# Fitting a minibinder to ribosomal protein bL21

The surface covered by this binder was a patch of β-strands and adjoining loops, with a mixture of hydrophobic, polar and charged side chains. It belonged to our target, the large ribosomal subunit protein bL21 from Desulfovibrionales.

The target sequence: MRYAIVESGGKQYRMEEGLSLKVDRIQAEPGTDVILDKVLMVGGENEAKAGQPYLPEASVACEVLEHGRDKKIIVFRFLRRKDSRKKQGHRQEFTRVKVKSIQA

The starting minibinder, of 81 residues: GEEEEESSEGQYARLREIAQDLAKIFERELPNSPEAQREIQEFLREAREFLRESGGYIDEEKSQRFWEIVRRGLRPLWRLR

Computed backbone of the complex, before any changes:
Amino acid sequence: MRYAIVESGGKQYRMEEGLSLKVDRIQAEPGTDVILDKVLMVGGENEAKAGQPYLPEASVACEVLEHGRDKKIIVFRFLRRKDSRKKQGHRQEFTRVKVKSIQA
Amino acid sequence: GEEEEESSEGQYARLREIAQDLAKIFERELPNSPEAQREIQEFLREAREFLRESGGYIDEEKSQRFWEIVRRGLRPLWRLR
């Protein structure tokens, strides 16, 4: 099955047509398409090729399905009560996309 | 789309496929020199070792480590013109 390795938000993702996956937040509305053009590599049973660093003619079309945030875990510290309302604010926003097509 | 369950066996197979495809690219694109052959063998060794140590279980942290190996392996290709 053909796949693409796509860079988005500084991270790499393996994408195949028809799959859905979470990526770091993309600025786009749910229900719209986005084109990811930072394709590092395309591979599969028939052909494998890599860019320098990106394949200039390759792209992946995705549909934006939804946005969200990872669950936040609040840790209560009984031994340190100064600023007990201090939260550990580390939240990673994500976008769930569906891979519609890979052009290479 | 459906959310597909990502079994650790399935993730392992996908990562192995990527490593195999990179090896094919290396053999085709890199020069036939001792330096290039050393880089190819080092990549293959690192990828095999990673997959063995993972035991078929790949979480997000291990996936990031794999991408570091891939990025390091891609650098010789990026120097070609």
């Amino acid at each position: 099955m053909r796949y693409a390795i796509v860079e988005s938000g500084g991270k790499q993702y393996r994408m195949e047509e028809g799959l859905s996956l979470k990526v770091d937040r993309i600025q786009a509305e749910p229900g719209t398409d986005v084109i990811l053009d930072k394709v590092l590599m395309v591979g599969g049973e028939n052909e494998a090729k890599a860019g320098q660093p990106y394949l200039p003619e390759a792209s992946v079309a995705c549909e934006v399905l939804e946005h969200g945030r990872d669950k936040k875990i609040i840790v209560f510290r009984f031994l340190r009560r100064k600023d007990s309302r201090k939260k550990q604010g580390h939240r990673q926003e994500f976008t769930r996309v569906k891979v519609k097509s890979i052009q290479a | 789309g459906e959310e597909e369950e990502e079994s650790s066996e399935g993730q392992y197979a996908r990562l192995r496929e990527i490593a195999q495809d990179l090896a094919k690219i290396f053999e085709r694109e890199l020069p036939n020199s001792p330096e290039a052959q050393r880089e190819i063998q080092e990549f293959l060794r690192e990828a095999r070792e990673f997959l063995r140590e993972s035991g078929g279980y790949i979480d997000e942290e291990k996936s990031q480590r794999f991408w570091e190996i891939v990025r390091r392996g891609l650098r010789p290709l990026w120097r070609l013109r």

At the outset, the binder met this surface with its first and third helices. A script chose substitutions, and each design was built on and compared with the best so far, which we will call the incumbent. Every structure and binding outcome here was a computer prediction, and none was measured in an experiment.

## 1. Binder positions 17 and 67

With methionine in place of Glu17 and phenylalanine in place of Trp67, the first design scored above the start and became the incumbent. Met17 still lay against target Tyr3 but gave up the salt bridge to target Arg14. Phe67, on helix 3, kept the contacts with target Ile5 and Gln12 and added target Arg14, which also paired with binder Glu6. The smaller ring may have fitted the strands better, though neither substitution was tested alone.

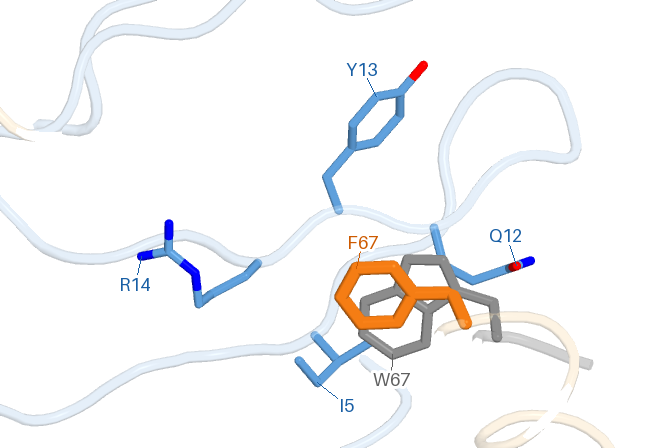
Phenylalanine (new, orange) in place of binder Trp67 (old, gray), with target Ile5, Gln12, Tyr13 and Arg14 in blue. These views use one predicted model apiece and draw its polar contacts as dashes; the description keeps to bonds found in a majority of the models.

## 2. Binder positions 14 and 18

Glycine in place of Arg14 and lysine in place of Ile18 scored far below the incumbent. The binder could no longer be placed reliably. On helix 1, its Arg14 had paired with target Glu16, while Ile18 had nestled among target Tyr3, Ile5, Arg14 and Met41. Burying a charge there was probably costly, and glycine may also have loosened the helix.

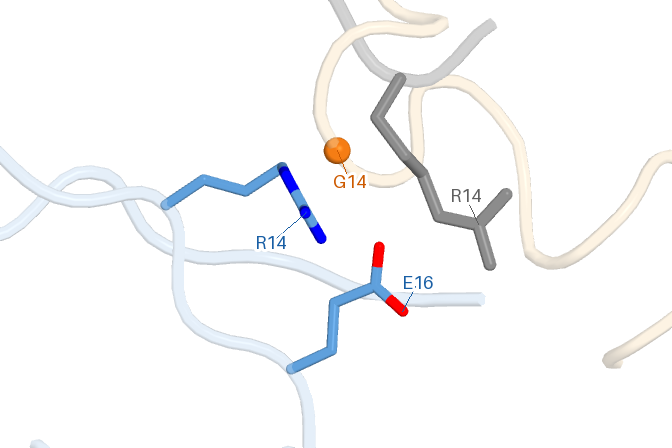
Glycine in place of binder Arg14, overlaid on the earlier pose, with target Arg14 and Glu16.

## 3. Binder positions 5 and 17

Aspartate in place of Glu5 and glutamate in place of Met17 scored about level with the incumbent, which stayed. Position 5 made no lasting contact either way. Glu17 recovered its salt bridge to target Arg14 as binder Glu6 lost its own, so one acid may simply have stood in for another.

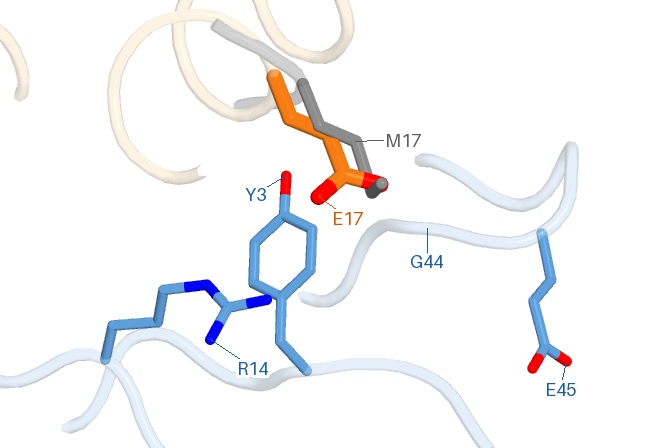
Glutamate in place of binder Met17, with target Tyr3, Arg14, Gly44 and Glu45.

## 4. Binder positions 2 and 3

Alanine in place of Glu2 and glutamine in place of Glu3 gave a design superior by the score, and both were carried forward. Neither loop glutamate had held on to the target, and afterwards Gln3 merely grazed target Arg96. The pair removed negative charge, but the contacts did not explain the gain.

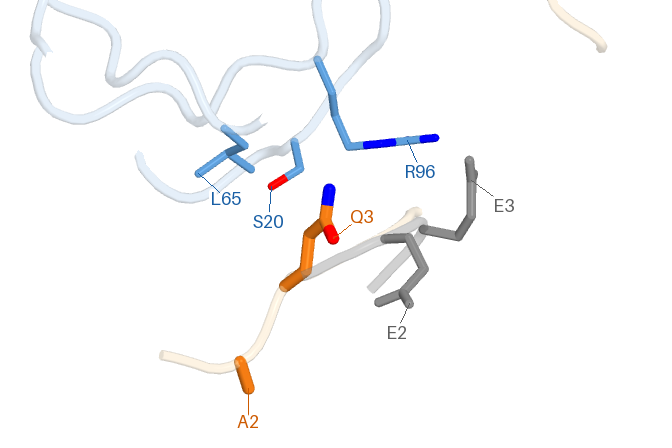
Glutamine in place of binder Glu3 and alanine in place of Glu2, with target Ser20, Leu65 and Arg96 and the old binder overlaid on the new pose.

## 5. Binder position 78

Arginine in place of Trp78 scored far below the incumbent. Late in helix 3, the tryptophan had rested against target Gln52 and Pro53 and hydrogen-bonded to the backbone of target Gly51. Arginine retained only Gln52, and binder Glu6 and Arg28 also lost contacts. A flexible, charged side chain apparently suited this target loop poorly.

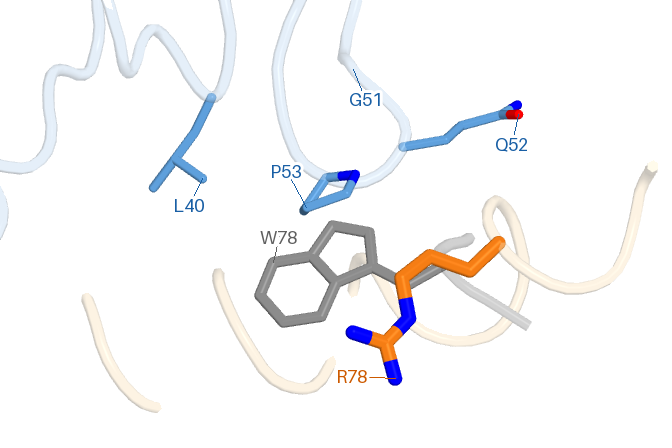
Arginine in place of binder Trp78, with target Leu40, Gly51, Gln52 and Pro53.

## 6. Binder positions 14, 21, 64 and 80

This design combined valine in place of Arg14, proline in place of Asp21, valine in place of Gln64 and tyrosine in place of Leu80. It was far inferior by the score, and its docking was uncertain. Binder Asp21 had hydrogen-bonded to target Tyr3 and the Gly44 backbone, and binder Gln64 to the backbone of target Gln12. The replacements could not supply those bonds, and proline tends to break helices, but the blame could not be apportioned.

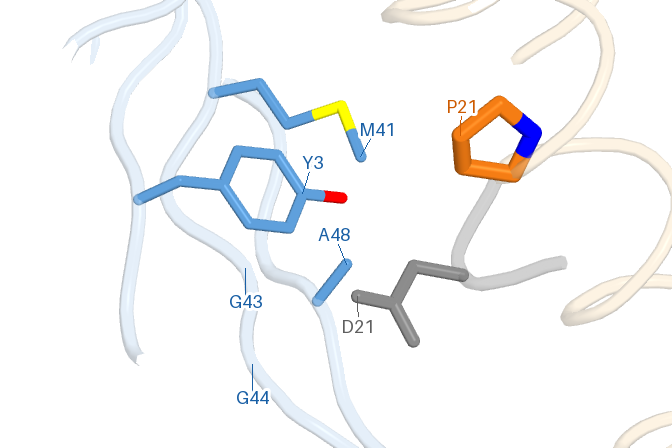
Proline in place of binder Asp21, with target Tyr3, Met41, Gly43, Gly44 and Ala48.

## 7. Binder position 4

With aspartate in place of Glu4, the score was essentially unchanged, and the incumbent stood. This loop position exchanged a backbone hydrogen bond to target Ser20 for simple contact with it and a salt bridge to target Arg96, seemingly an even trade.

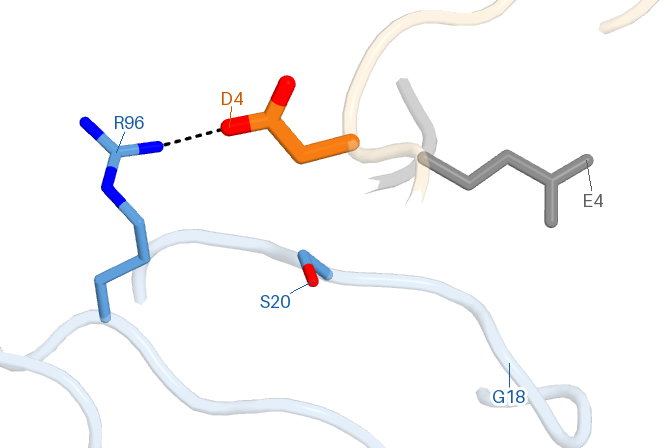
Aspartate in place of binder Glu4, with target Gly18, Ser20 and Arg96.

## 8. Binder position 30

Phenylalanine in place of Leu30 scored above the incumbent and was kept. Neither side chain at this loop position engaged the target. Elsewhere, binder Leu77 lost its hydrogen bond to target Gln52, while binder Arg81 settled against that residue and bonded to the backbone of target Ala50 and Gly51. The benefit was therefore probably indirect.

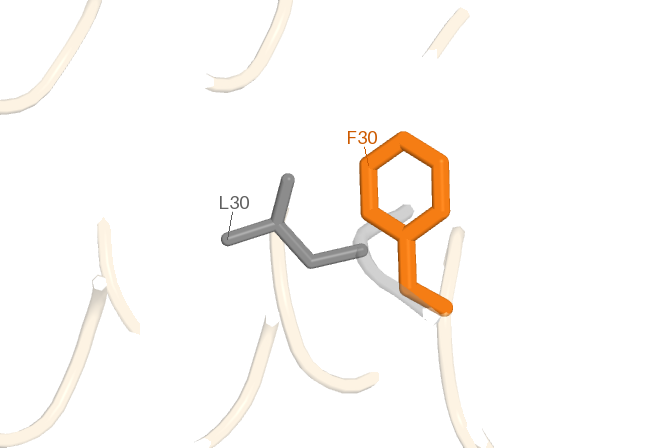
Phenylalanine in place of binder Leu30, with no target residue near enough to draw.

## 9. Binder positions 25 and 28

Valine in place of Ile25 and lysine in place of Arg28 scored on a par with the incumbent and were not retained. Valine still met target Ala48 and Lys49 but fell short of Ala50. Lysine lost the arginine's salt bridge to target Glu47 and its hydrogen bond to the Ala48 backbone, suggesting that these helix 1 contacts were dispensable.

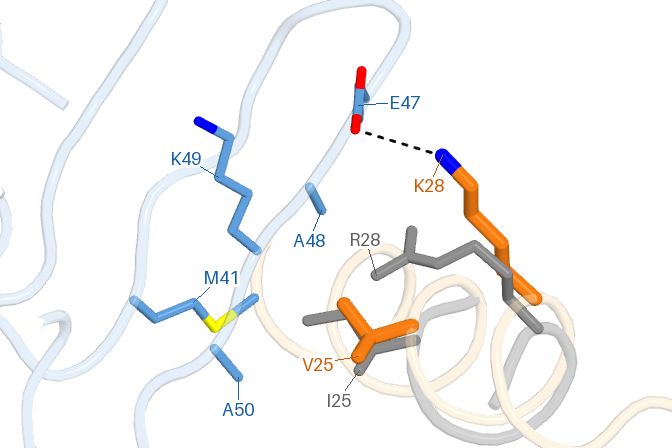
Valine in place of binder Ile25 and lysine in place of Arg28, with target Met41, Glu47, Ala48, Lys49 and Ala50.

## 10. Binder position 4

Aspartate in place of Glu4, tried on the newer incumbent, again scored about level and was set aside. Light contact with target Leu19 and Ser20 gave way to a salt bridge with target Arg96. Such pairs often add little when water competes for both charges.

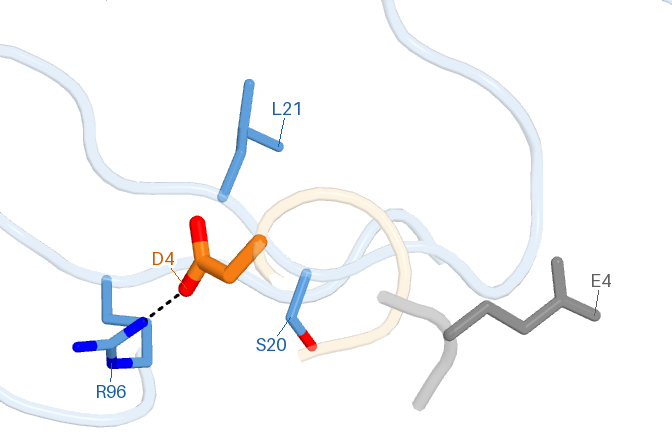
Aspartate in place of binder Glu4, with target Ser20, Leu21 and Arg96 and the old binder overlaid on the new pose.

## 11. Binder positions 14 and 78

Lysine in place of Arg14 and leucine in place of Trp78 roughly matched the incumbent's score without displacing it. Lysine preserved the salt bridge to target Glu16. Leucine kept only target Gln52, just as arginine had in design 5. The contrast suggested that hydrophobic character at position 78 mattered more than the tryptophan's hydrogen bond.

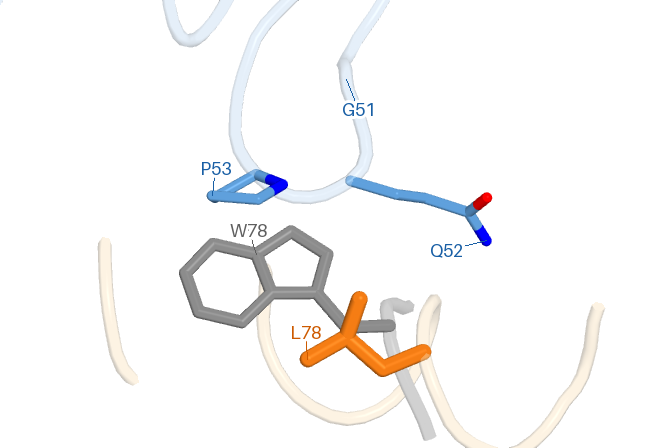
Leucine in place of binder Trp78, with target Gly51, Gln52 and Pro53.

## 12. Binder positions 6 and 25

With aspartate in place of Glu6 and glutamine in place of Ile25, the design scored far below the incumbent. The shorter acid lost target Arg14 and Leu19, glutamine kept target Ala48 but lost Lys49 and Ala50, and the binder shifted on the surface. Since valine had been tolerated at position 25, polarity there was a plausible cause, although Asp6 may have contributed.

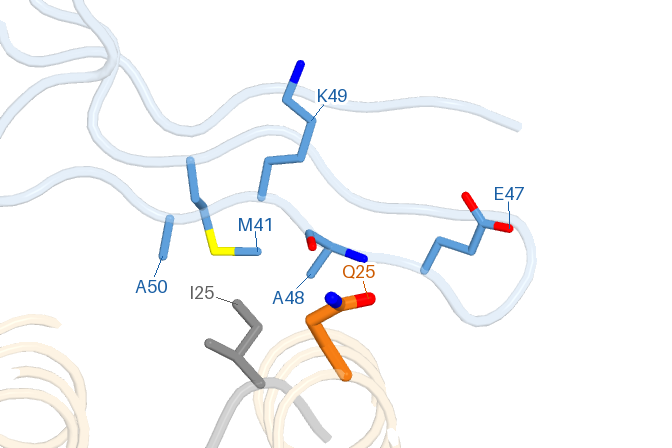
Glutamine in place of binder Ile25, with target Met41, Glu47, Ala48, Lys49 and Ala50.

## 13. Binder positions 6 and 14

Isoleucine in place of Glu6 and alanine in place of Arg14 left the score about where it was, so the incumbent remained. Their respective salt bridges to target Arg14 and Glu16 disappeared, but so did nearby like charges, including the close approach of the binder's Arg14 to the target's. Lost attraction and relieved repulsion may have cancelled.

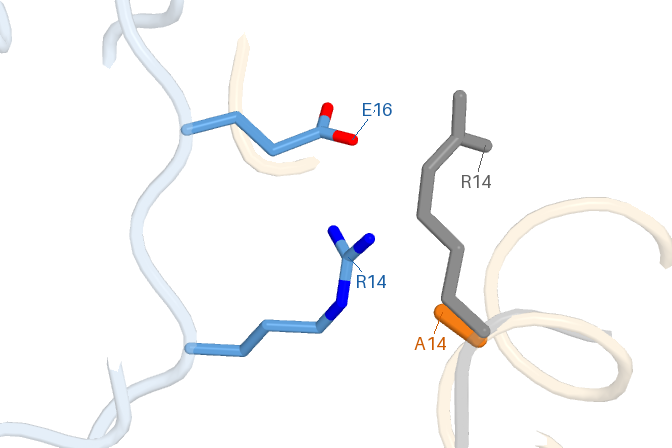
Alanine in place of binder Arg14, with target Arg14 and Glu16.

## 14. Binder positions 3, 4, 6 and 17

Next came leucine in place of Gln3, aspartate in place of Glu4, tyrosine in place of Glu6 and glutamate in place of Met17. This design was superior by the score and became the incumbent. Leu3 and Asp4 made no persistent contact. Tyr6 stayed against target Leu19 and hydrogen-bonded to target Glu16, where acid had previously faced acid, while Glu17 took over the salt bridge to target Arg14. That arrangement looked more complementary, but the credit belonged to the set.

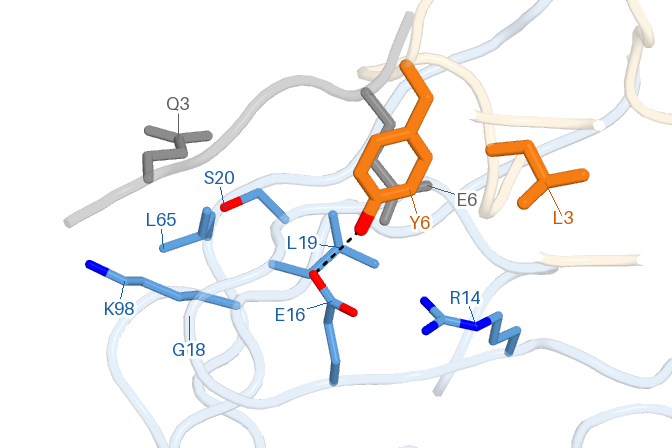
Tyrosine in place of binder Glu6 and leucine in place of Gln3, with target residues including Arg14, Glu16, Leu19 and Ser20.

## 15. Binder positions 16 and 76

Glutamine in place of Arg16 and alanine in place of Pro76 scored much like the incumbent and were not adopted. These positions, in helices 1 and 3, had no regular contact with the target before or after, consistent with the unchanged score.

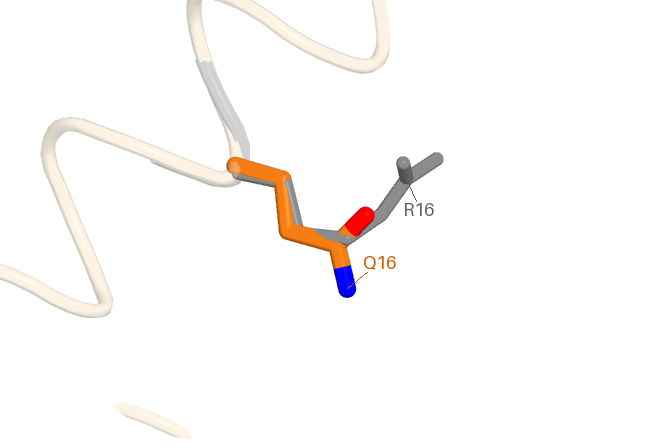
Glutamine in place of binder Arg16, with no target residue within drawing range.

## 16. Binder positions 2, 14, 17 and 81

Serine in place of Ala2, glutamate in place of Arg14, methionine in place of Glu17 and histidine in place of Arg81 together scored far below the incumbent. Binder Glu14 gained a salt bridge to target Arg14 as position 17 lost one, but it also sat near target Glu16, whose bond to binder Tyr6 vanished. Ser2 lost target Tyr13, and His81 hydrogen-bonded to target Gln52 instead of the Ala50 backbone. Repulsion between the acids was one possible cause among several.

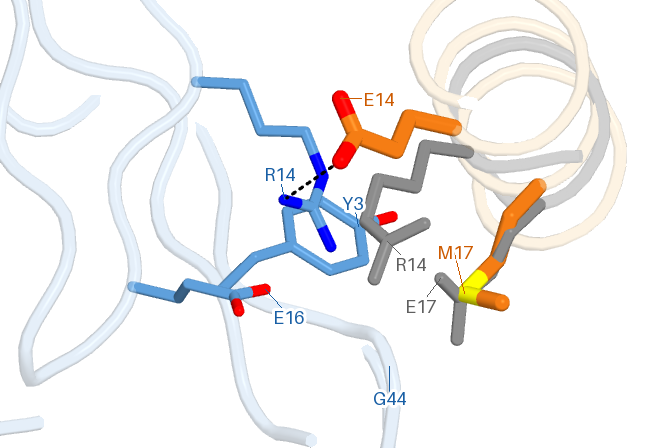
Methionine in place of binder Glu17 and glutamate in place of binder Arg14, with target Tyr3, Arg14, Glu16 and Gly44.

## 17. Binder positions 21 and 64

Leucine in place of Asp21 and isoleucine in place of Gln64 proved far inferior by the score. No dependable binding arrangement emerged. These hydrophobic side chains could not reproduce the hydrogen bonds to target Tyr3, Gly44 and Gln12. The result echoed design 6 without a proline, suggesting that at least one of these polar residues was important.

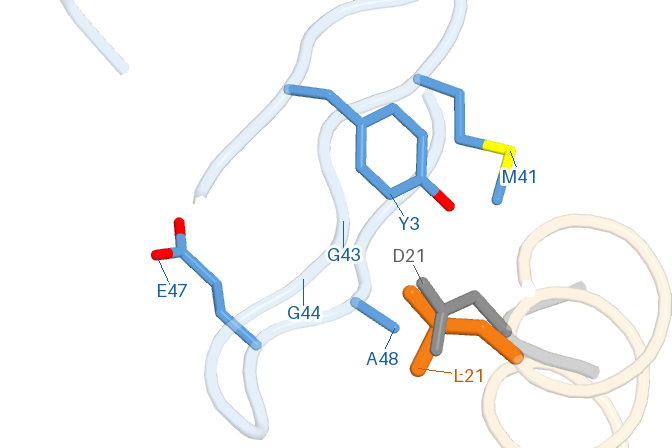
Leucine in place of binder Asp21, overlaid on the earlier pose, with target Tyr3, Met41, Gly43, Gly44, Glu47 and Ala48.

## 18. Binder positions 5, 22, 25 and 28

A design with glutamine in place of Glu5, arginine in place of Leu22, leucine in place of Ile25 and valine in place of Arg28 scored far below the incumbent. Gln5 added a hydrogen bond to the backbone of target Ser20, Leu25 kept the isoleucine's partners, and Val28 lost the bond to target Ala48. Arg22 brought a charge to the edge of target Met41, perhaps unfavorably, but the contacts did not account for so large a fall.

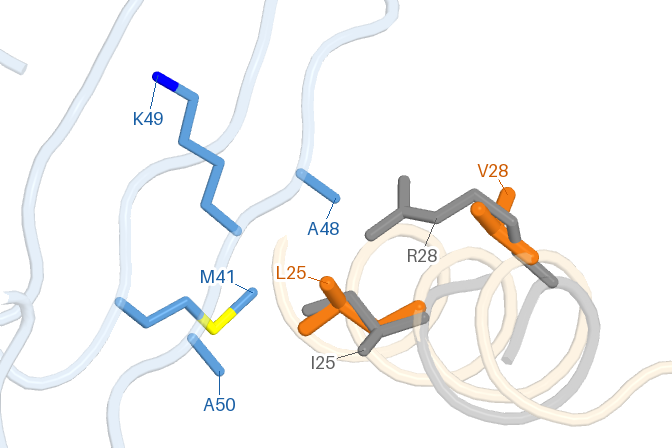
Leucine in place of binder Ile25 and valine in place of Arg28, with target Met41, Ala48, Lys49 and Ala50.

## 19. Binder position 17

Histidine in place of Glu17 scored below the incumbent. It touched target Gly44, giving up both target Tyr3 and the salt bridge to target Arg14. Methionine had earlier managed without that bridge, so losing Tyr3 may have been the difference, although binder Glu6 had then been available to pair with the arginine.

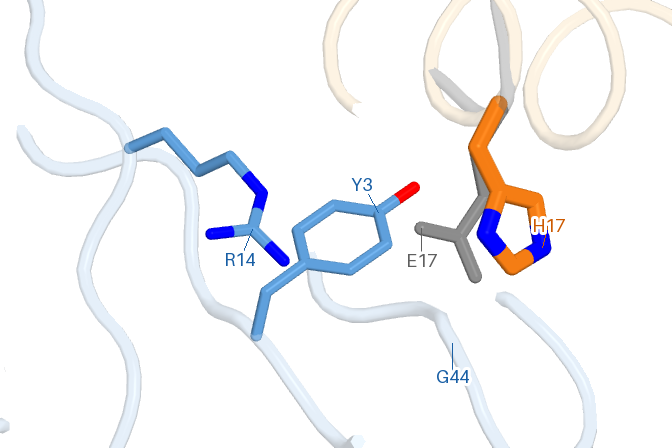
Histidine in place of binder Glu17, with target Tyr3, Arg14 and Gly44.

## What the target wanted

The best overall was design 14, which also carried substitutions from designs 1, 4 and 8. It scored far above the start, and its interface was predicted with confidence.

Its sequence: GALDEYSSEGQYARLREIAQDLAKIFEREFPNSPEAQREIQEFLREAREFLRESGGYIDEEKSQRFFEIVRRGLRPLWRLR

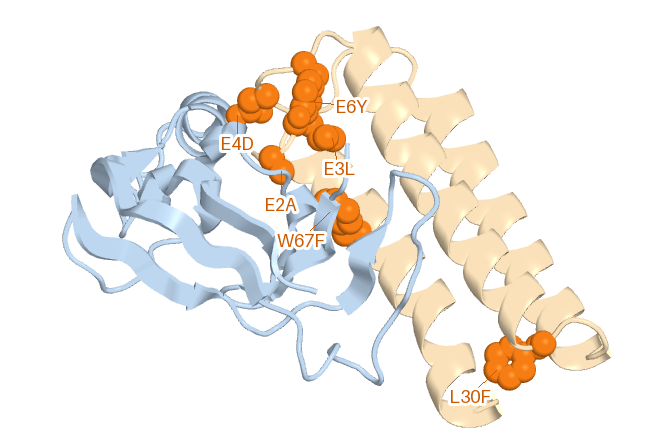
The final complex, with the target in pale blue, the binder in pale orange and side chains that differ from the start as orange spheres.

Over the target's strands, the predictions favored hydrophobic side chains: binder Ile18 against target Tyr3, Ile5 and Met41, and binder Phe67 against target Ile5 and Gln12 through Arg14. Along the target's loop from Ala48 to Pro53, they favored isoleucine or valine at binder position 25 and tryptophan or leucine at 78.

Around these, they favored hydrogen-bonding side chains at binder Asp21 and Gln64, which were only ever changed together. Binder Glu17 served both Tyr3 and Arg14 of the target, and binder Tyr6 both Glu16 and Leu19. Binder Phe30 helped without direct contact, while positions 14 and 28 tolerated some change.

The clearest things to avoid in the binder were arginine at 78 and histidine at 17. On the less direct evidence of combined substitutions, the predictions also disfavored positive charge at 18 or 22, a polar residue at 25, an acid or glycine at 14, and nonpolar replacements at 21 and 64.